The starting design was a 93-residue helical minibinder, modelled against phospholipase D from Nitrospirota (possibly a single domain of the enzyme).

Target sequence: MSNAARATSIEVYYAPEDEPLTKLSKIYDHASRYIYVAVFGLTSPLAVKGLVEAKKRGLDVRVITDRERLGDQKQKTAVETLHLAGIPILVNQHDGLMHLKQVVIDDEINASGSMNHTGSGNRYNDERLDVIRDHAITAQAKQKFLTMWNDQQRYNLWKP

Starting binder: MKTAKEIVKEFLKFLKEIAKMVKNIAKNLYSKDARKDVKKALKLLRKERKKILKSKDRLSRDPIVYIMFILFVLIYELDEIEEEIERYERRRR

Computed backbone of the complex, before any changes:
Amino acid sequence: MSNAARATSIEVYYAPEDEPLTKLSKIYDHASRYIYVAVFGLTSPLAVKGLVEAKKRGLDVRVITDRERLGDQKQKTAVETLHLAGIPILVNQHDGLMHLKQVVIDDEINASGSMNHTGSGNRYNDERLDVIRDHAITAQAKQKFLTMWNDQQRYNLWKP
Amino acid sequence: MKTAKEIVKEFLKFLKEIAKMVKNIAKNLYSKDARKDVKKALKLLRKERKKILKSKDRLSRDPIVYIMFILFVLIYELDEIEEEIERYERRRR
């Protein structure tokens, strides 16, 4: 008999001491179904590697990021690398920023907090990352992500 | 049409040239020419990235993803080094 409901856990990581992006990348290594990323800043080779390798394993990998942040050359290069790996990327067209720093994994994990997926977010800035293992919280986060993903008025497919 | 083997061979040749530049940068990291040498390496890396992007539909897909990831990492690390050199230069003023 499988217990589909697991006990809720919350692990909290603080940058710089805990290197929260390093922790998140290890979680990517063990993902088995999907990784949905909505993040304002995405420049780290560690984050990009984890997503590309997940895509190569056959996972459903999706990224939403901020249109104006793509003026940053580091982020443009990261997003181009993800695109070439076959990862679809949406950018916002609405007023304001796509300012989330959130990941949804496997109907199991919702990782969220202050941390952009950047080298400075991992090892320089004061940041917090919550890794929440809870099916109901993760389902809510997944629903939010898919609502954004399917909103063609507010989000467009990024093309190089 | 280039094969995967030919694409990798040409890229490794390019990487040998970059490795020589990076070795020189590391040896002379805080010299008066250090930032200029980093900028020169970045220019070559970005040019190579653009060349590969321009040719992507004519090239084998698997080598291209791998090559583009390597270029991404090299550009990222050299940008970080350039920023550190700039901070060093500002502190000395």
């Amino acid at each position: 008999m499988s217990n589909a409901a697991r006990a809720t856990s919350i692990e909290v990581y603080y940058a710089p001491e805990d290197e929260p992006l390093t922790k998140l990348s290890k979680i990517y290594d063990h993902a088995s179904r999907y990784i949905y990323v909505a993040v304002f800043g995405l420049t780290s080779p560690l984050a990009v590697k984890g997503l590309v390798e997940a895509k190569k394993r056959g996972l459903d990998v999706r990224v939403i990021t901020d249109r104006e942040r793509l003026g940053d050359q580091k982020q443009k290069t990261a997003v181009e690398t993800l695109h070439l790996a076959g990862i679809p990327i949406l950018v916002n067209q609405h007023d304001g920023l796509m300012h989330l720093k959130q990941v949804v994994i496997d109907d199991e994990i919702n990782a969220s907090g202050s941390m952009n997926h950047t080298g400075s977010g991992n090892r320089y800035n004061d940041e917090r990352l919550d890794v929440i293992r809870d099916h109901a919280i993760t389902a809510q986060a997944k629903q939010k992500f898919l609502t954004m993903w399917n909103d063609q008025q507010r989000y467009n497919l990024w093309k190089p | 049409m280039k094969t995967a083997k030919e694409i990798v061979k040409e890229f490794l040749k390019f990487l040998k040239e970059i490795a020589k530049m990076v070795k020189n940068i590391a040896k002379n990291l805080y010299s008066k020419d250090a930032r200029k040498d980093v900028k020169k390496a970045l220019k070559l890396l970005r040019k190579e990235r653009k060349k590969i992007l321009k040719s992507k539909d004519r090239l084998s897909r698997d080598p291209i993803v791998y090559i583009m990831f390597i270029l991404f990492v090299l550009i990222y690390e050299l940008d970080e080094i350039e920023e550190e050199i700039e901070r060093y230069e500002r502190r000395r003023r």

Every structure and outcome here comes from a computed prediction of the interface, with nothing measured in the lab.

The binder's third helix made most of the contacts. Its Val65 and Met68 lay against the target's Ala85 and Leu84, while its Phe69, Phe72 and Tyr76 covered a surface around target Pro45, Val48 and Thr77. Further along, its acidic Asp79, Glu80 and Glu83 gathered around target Lys74. From the second helix, Leu53 touched target Leu84 and Arg49 formed a salt bridge with the target's own Glu80. Each round mutated the best design so far, the incumbent.

## Round 1: F72V and E83K

The F72V/E83K variant was predicted to bind more tightly than the starting design and became the incumbent. The smaller Val72 kept target Pro45 and Thr77, gave up Ser44, Val48 and Ala78, and reached Thr81. Binder Arg49 and Met68 also gained contacts. Lys83 replaced a salt bridge to target Lys74 with a seemingly unfavorable meeting of positive charges. Better seating may have outweighed that cost, but neither mutation was tested alone.

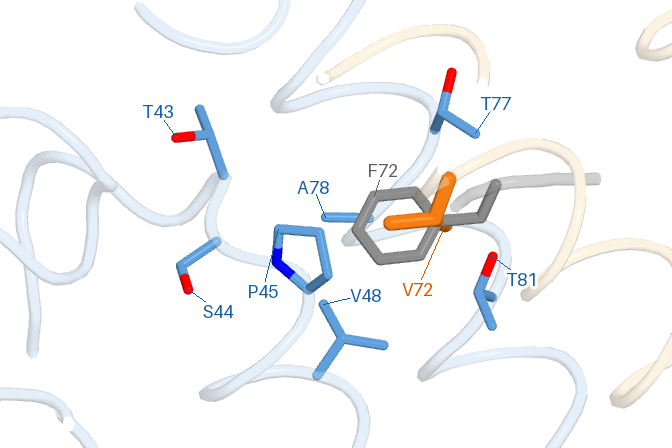
F72V near target Pro45, Thr77 and Thr81, with the old side chain gray, the new one orange and target residues blue. Each close-up shows one of several predicted models, with close polar atoms joined by dashes; some don't hold up in repeat predictions, and the text doesn't count them.

## Round 2: M68H

Applied to this binder, M68H was predicted to be highly detrimental. Met68 had rested against target Thr81 and Leu84, and with histidine the binder could not be placed reliably. A rigid, polar ring may fit this patch less well than a flexible, greasy chain.

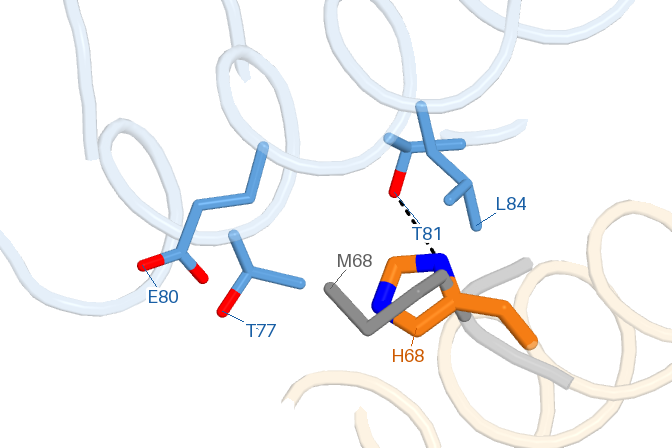
M68H beside target Glu80, Thr81 and Leu84.

## Round 3: V72H

V72H pushed predicted binding sharply downward. Histidine kept valine's contacts with target Pro45 and Thr77 and added a hydrogen bond to the Thr43 backbone. However, binder Arg49 lost its hydrogen bonds to target Gln73 and Thr77, suggesting that accommodating a polar ring here disturbed the wider interface.

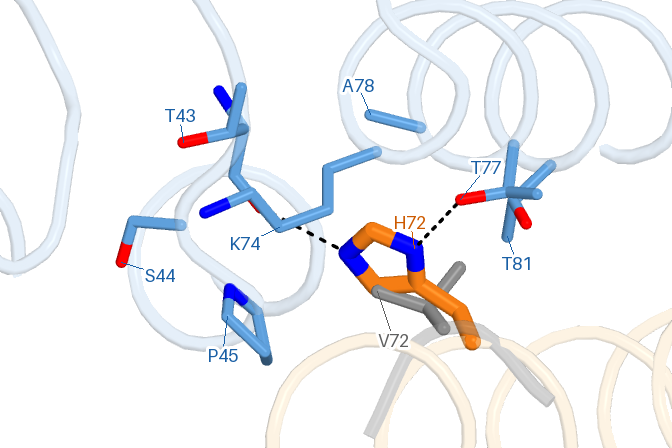
V72H among target Thr43, Pro45, Thr77 and Ala78.

## Round 4: M68A and Y76F

The M68A/Y76F variant's computed affinity sank far below the incumbent's. Alanine removed most of the side chain that met target Thr81 and Leu84, while phenylalanine removed the hydroxyl of a tyrosine hydrogen-bonded to the target's Gly119 backbone. No dependable complex emerged to show which mattered.

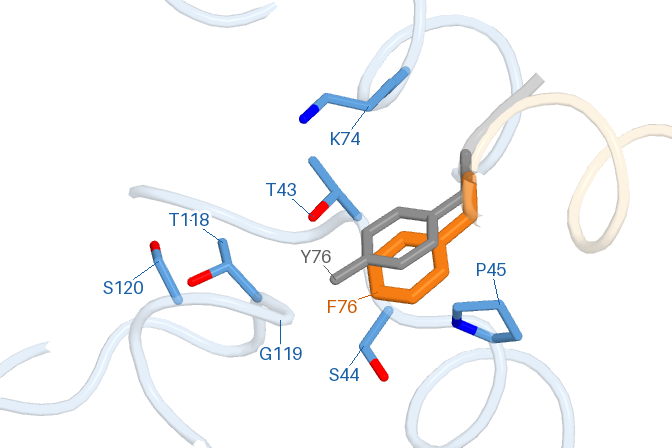
Y76F near target Pro45, Lys74 and Gly119.

## Round 5: Y76F

Once Y76F was made alone, the modelled interaction was strengthened, and the mutation was kept. The ring lost the hydrogen bond and its contact with target Lys74, but lay against Ser44, Pro45 and Gly119. Binder Arg87 reached target Tyr124, although binder Leu53 and Lys56 left target Leu84. The hydroxyl was apparently dispensable, which points to M68A as the problem in round 4.

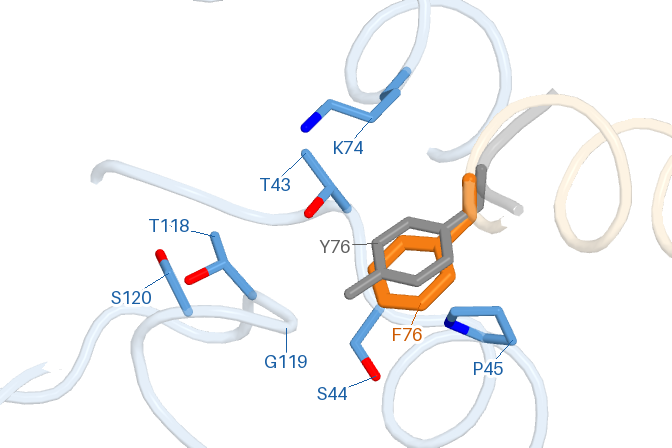
Y76F beside target Ser44, Pro45 and Gly119.

## Round 6: I64F and K83Q

The I64F/K83Q variant was predicted to bind far less tightly than the incumbent. Binder Ile64 had only grazed target Leu84, and binder Lys83 had sat near target Lys74. Removing that repulsion looks harmless, so the bulky phenylalanine is a suspect, but the complex was too uncertain to tell.

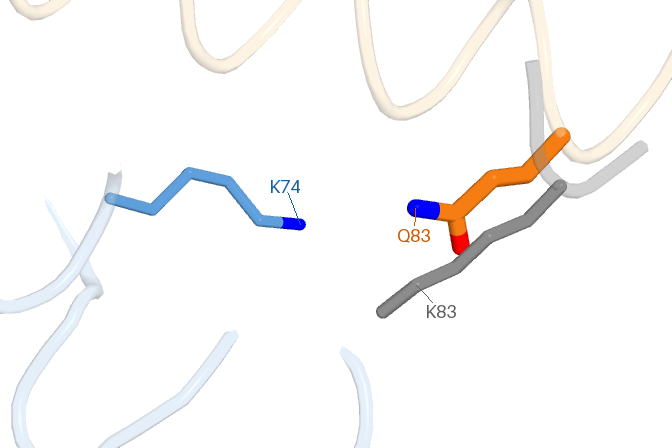
K83Q next to target Lys74.

## Round 7: F76P and R87M

Together, F76P and R87M were predicted to be very damaging, leaving the binder without a clear placement. They removed the ring lying on target Pro45 and Gly119 and the arginine touching target Tyr124. Proline also cannot donate a backbone hydrogen bond, so it may have distorted the third helix.

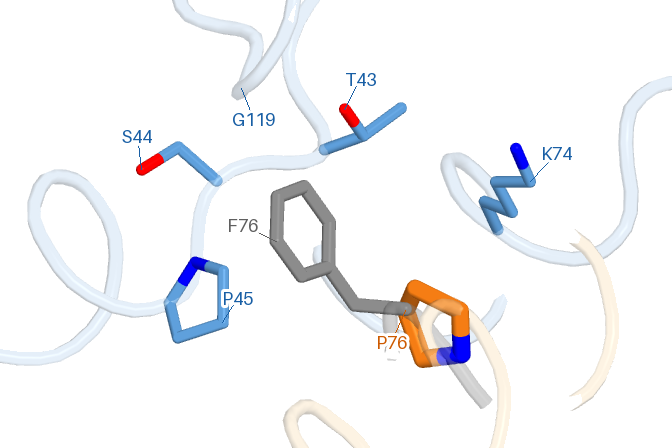
F76P near target Ser44, Pro45 and Gly119.

## Round 8: M68S and F69L

M68S with F69L drove computed binding steeply down. Ser68 still touched target Thr81, while Leu69 kept target Lys49 but traded Pro45 and Val48 for Val52 and Thr81. Both side chains shrank, and new contacts from the second helix apparently could not compensate.

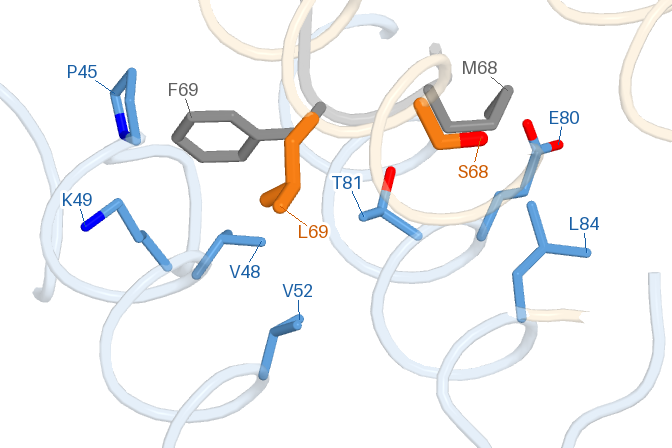
F69L and M68S with target Pro45, Val48, Val52 and Thr81.

## Round 9: F69S

The F69S variant's predicted affinity fell below the incumbent's. Phenylalanine had covered target Pro45, Val48 and Lys49, whereas serine merely brushed Thr81. A salt bridge gained between binder Glu80 and target Lys74 seemed too little to replace that nonpolar cover.

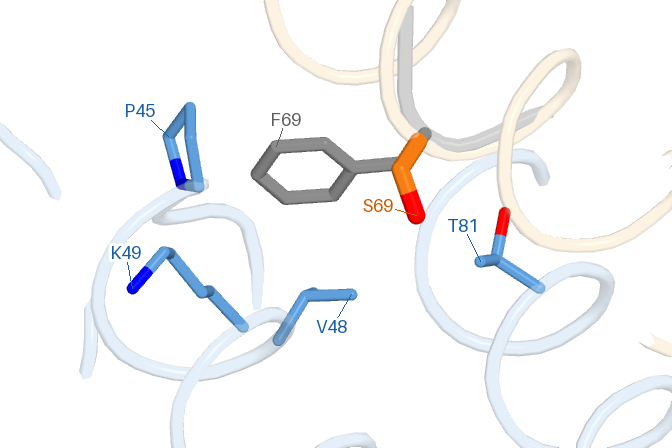
F69S near target Pro45, Val48, Lys49 and Thr81.

## Round 10: D37N, I75V and D79G

With D37N, I75V and D79G in place, the modelled interaction grew stronger, and all three were carried forward. Position 37, on the second helix, had no consistent target contact before or after. Val75 kept target Lys74 and exchanged Thr77 for Gln73, while Gly79 gave up a salt bridge to target Lys74. Binder Leu42 and Arg46 gained hydrogen bonds to target Gln73 as Arg49 lost its own, and binder Lys83 no longer crowded target Lys74. Smaller side chains may have let the helices settle differently, though no single mutation can take the credit.

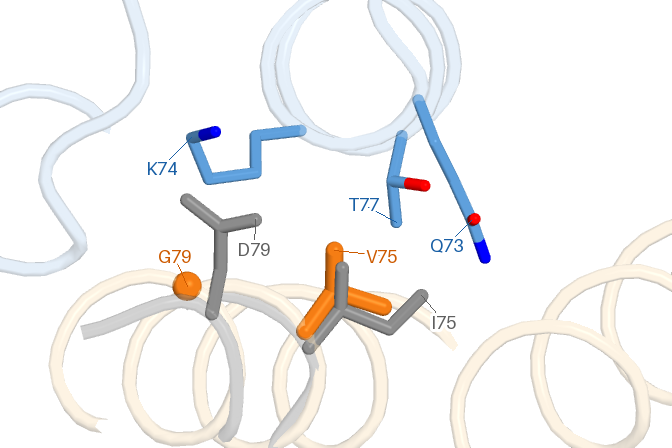
I75V and D79G beside target Gln73, Lys74 and Thr77.

## Round 11: M68H and F69Y

The M68H/F69Y variant was expected to bind less tightly than the new incumbent. Where methionine had lain against target Glu80, Thr81 and Leu84, histidine hydrogen-bonded to Glu80 and Thr81. Tyr69 kept phenylalanine's contacts and added a hydrogen bond to the target's Pro45 backbone. Such bonds may not repay the cost of taking polar groups out of water.

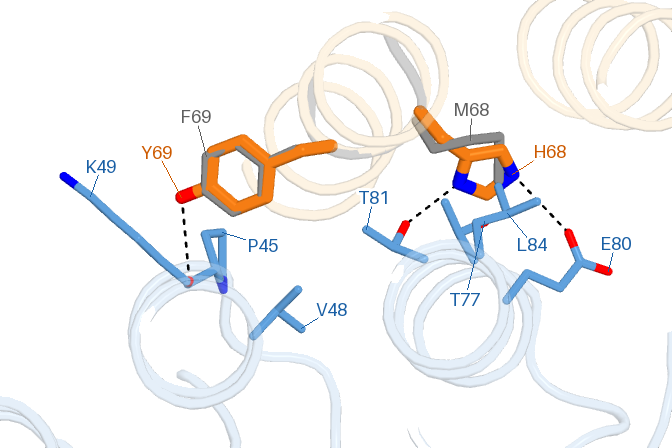
M68H and F69Y with target Pro45, Val48, Glu80 and Thr81.

## Round 12: M68H

On its own, M68H was again predicted to be detrimental, though less severely than in round 2. As in round 11, histidine bonded to target Glu80 and Thr81, and in both variants binder Arg61 lost its hydrogen bond to the target's Leu84 backbone. Histidine was thus enough to cause a decline without F69Y.

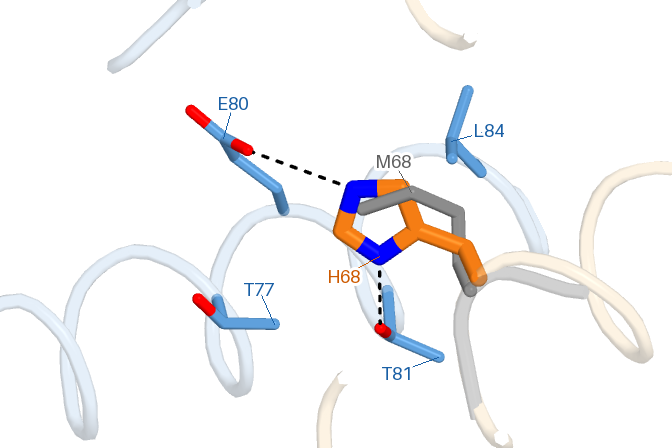
M68H among target Thr77, Glu80, Thr81 and Leu84.

## Round 13: Y66R, V72T and V75Q

Y66R, V72T and V75Q sent predicted binding far downward. Position 66, previously clear of the target, now put a positive charge near target Lys56. Thr72 hydrogen-bonded to target Thr77 and Thr81 but lost valine's contact with Pro45, and Gln75 stayed against target Gln73 and Lys74. Both repulsion and added polarity could have contributed.

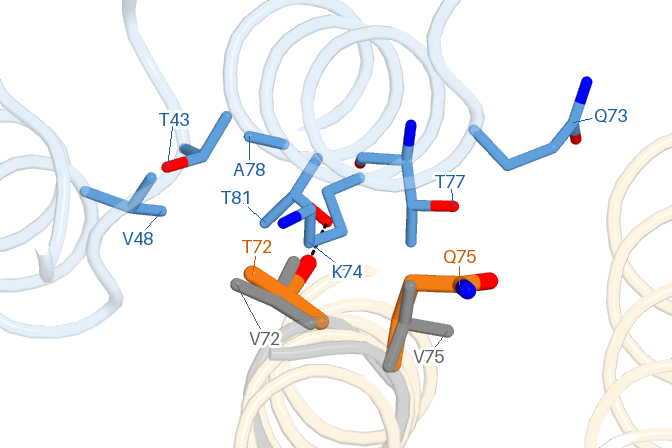
V72T and V75Q near target Gln73, Lys74, Thr77 and Thr81.

## Round 14: M68L and V73M

The M68L/V73M variant's computed affinity dropped far below the incumbent's. Met68 had spanned target Glu80, Thr81 and Leu84, and Val73 had touched target Pro45. Both replacements were hydrophobic, so shape may matter here too, but there was no trustworthy structure to confirm it.

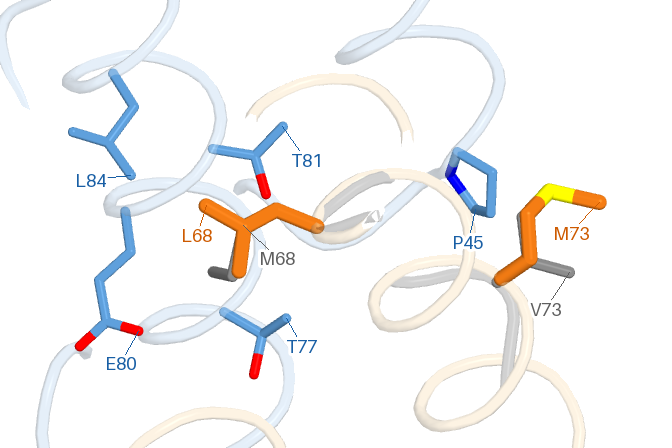
M68L and V73M with target Pro45, Thr81 and Leu84.

## Round 15: L42E, R49Q and F69I

Once L42E, R49Q and F69I were made, the modelled interaction was badly undermined. Glu42 lost leucine's backbone hydrogen bond to target Gln73. Gln49 bonded to target Thr77 but forfeited the salt bridge to Glu80, and Ile69 left target Pro45, Val48 and Lys49 for Val52. Any of these losses could have mattered.

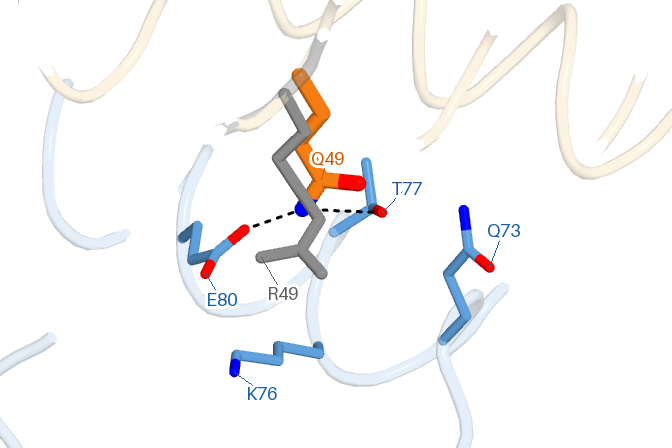
R49Q beside target Lys76, Thr77 and Glu80.

## Round 16: V65Q

The V65Q variant was predicted to bind less tightly. Valine had nestled against target Leu84 and Ala85, which glutamine only skimmed, and binder Arg61 lost its hold on both. This patch seems to suit a compact nonpolar side chain.

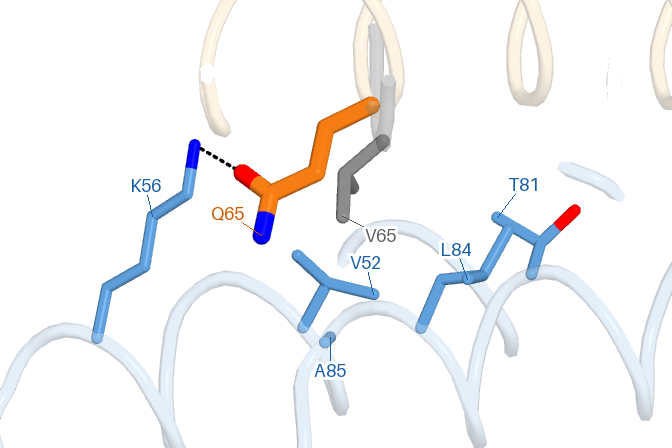
V65Q near target Leu84 and Ala85.

## Round 17: Y66W, M68A and G79N

Combined, Y66W, M68A and G79N were predicted to be strongly detrimental, and no reliable binding arrangement appeared. Of the three original residues, only Met68 had steadily touched the target. Its truncation is the likeliest cause, echoing round 4, though it was not isolated here.

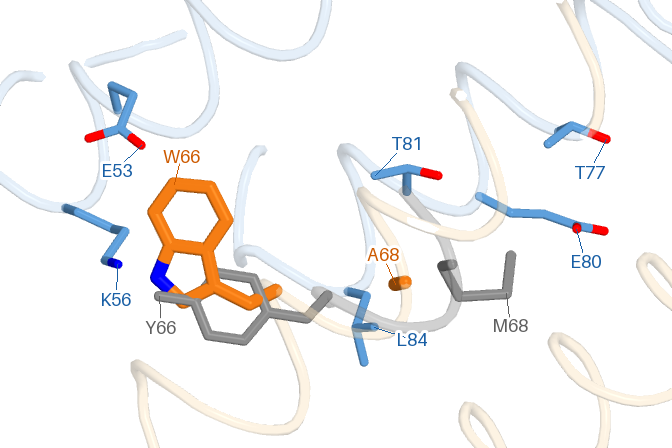
M68A and Y66W with target Lys56, Glu80, Thr81 and Leu84.

## Round 18: L45D and R46M

L45D with R46M pushed computed binding a long way down. On the second helix, Leu45 had lightly touched target Gln73 and Arg46 had hydrogen-bonded to it. Methionine cannot reproduce that bond and aspartate may unsettle the helix, but the variant's position was too uncertain to check either idea.

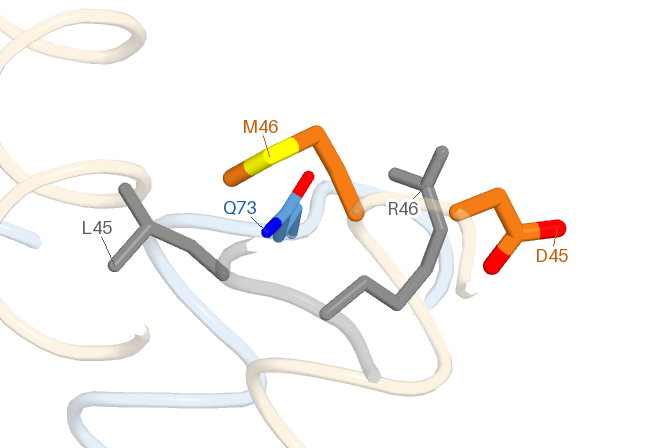
R46M and L45D near target Gln73, with the variant laid onto the earlier design's pose.

## The resulting design

The overall best was the round 10 design, carrying D37N, F72V, I75V, Y76F, D79G and E83K. It was predicted to bind far better than the start, with a confidently modelled interface.

Final binder: MKTAKEIVKEFLKFLKEIAKMVKNIAKNLYSKDARKNVKKALKLLRKERKKILKSKDRLSRDPIVYIMFILVVLVFELGEIEKEIERYERRRR

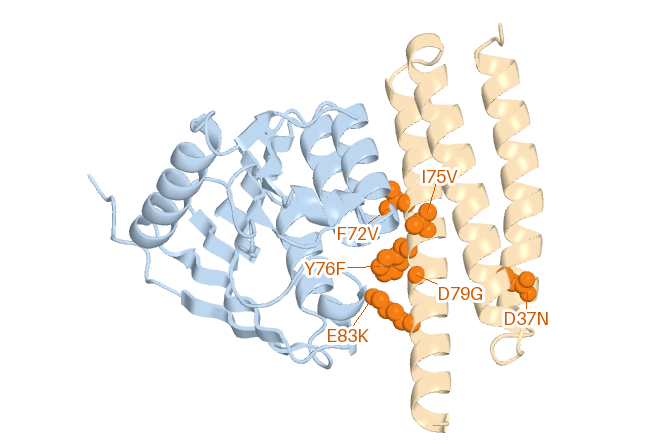
The whole final complex, with the target pale blue, the binder pale orange and side chains that differ from the start as orange spheres.

The predictions favor a nonpolar stripe along the binder's third helix. It runs from compact Val65 against target Leu84 and Ala85, through flexible Met68 across target Glu80, Thr81 and Leu84, to aromatic Phe69 over target Pro45, Val48 and Lys49. It continues with small Val72 between target Pro45 and Thr77, then Phe76, preferred to tyrosine, by target Gly119. Polar contacts flank it, with binder Arg46 bonding to target Gln73, Arg49 to target Glu80 and Arg61 to the target's Leu84 backbone. Small residues at binder positions 75 and 79 were favored only as part of a group, and salt bridges to target Lys74 appeared dispensable.

The predictions argue against replacing binder Met68, shrinking Phe69, or putting polar side chains at 65 or 72, and more tentatively against proline in the contact helix. Within the stripe, well-fitted nonpolar side chains fared better than those that added hydrogen bonds.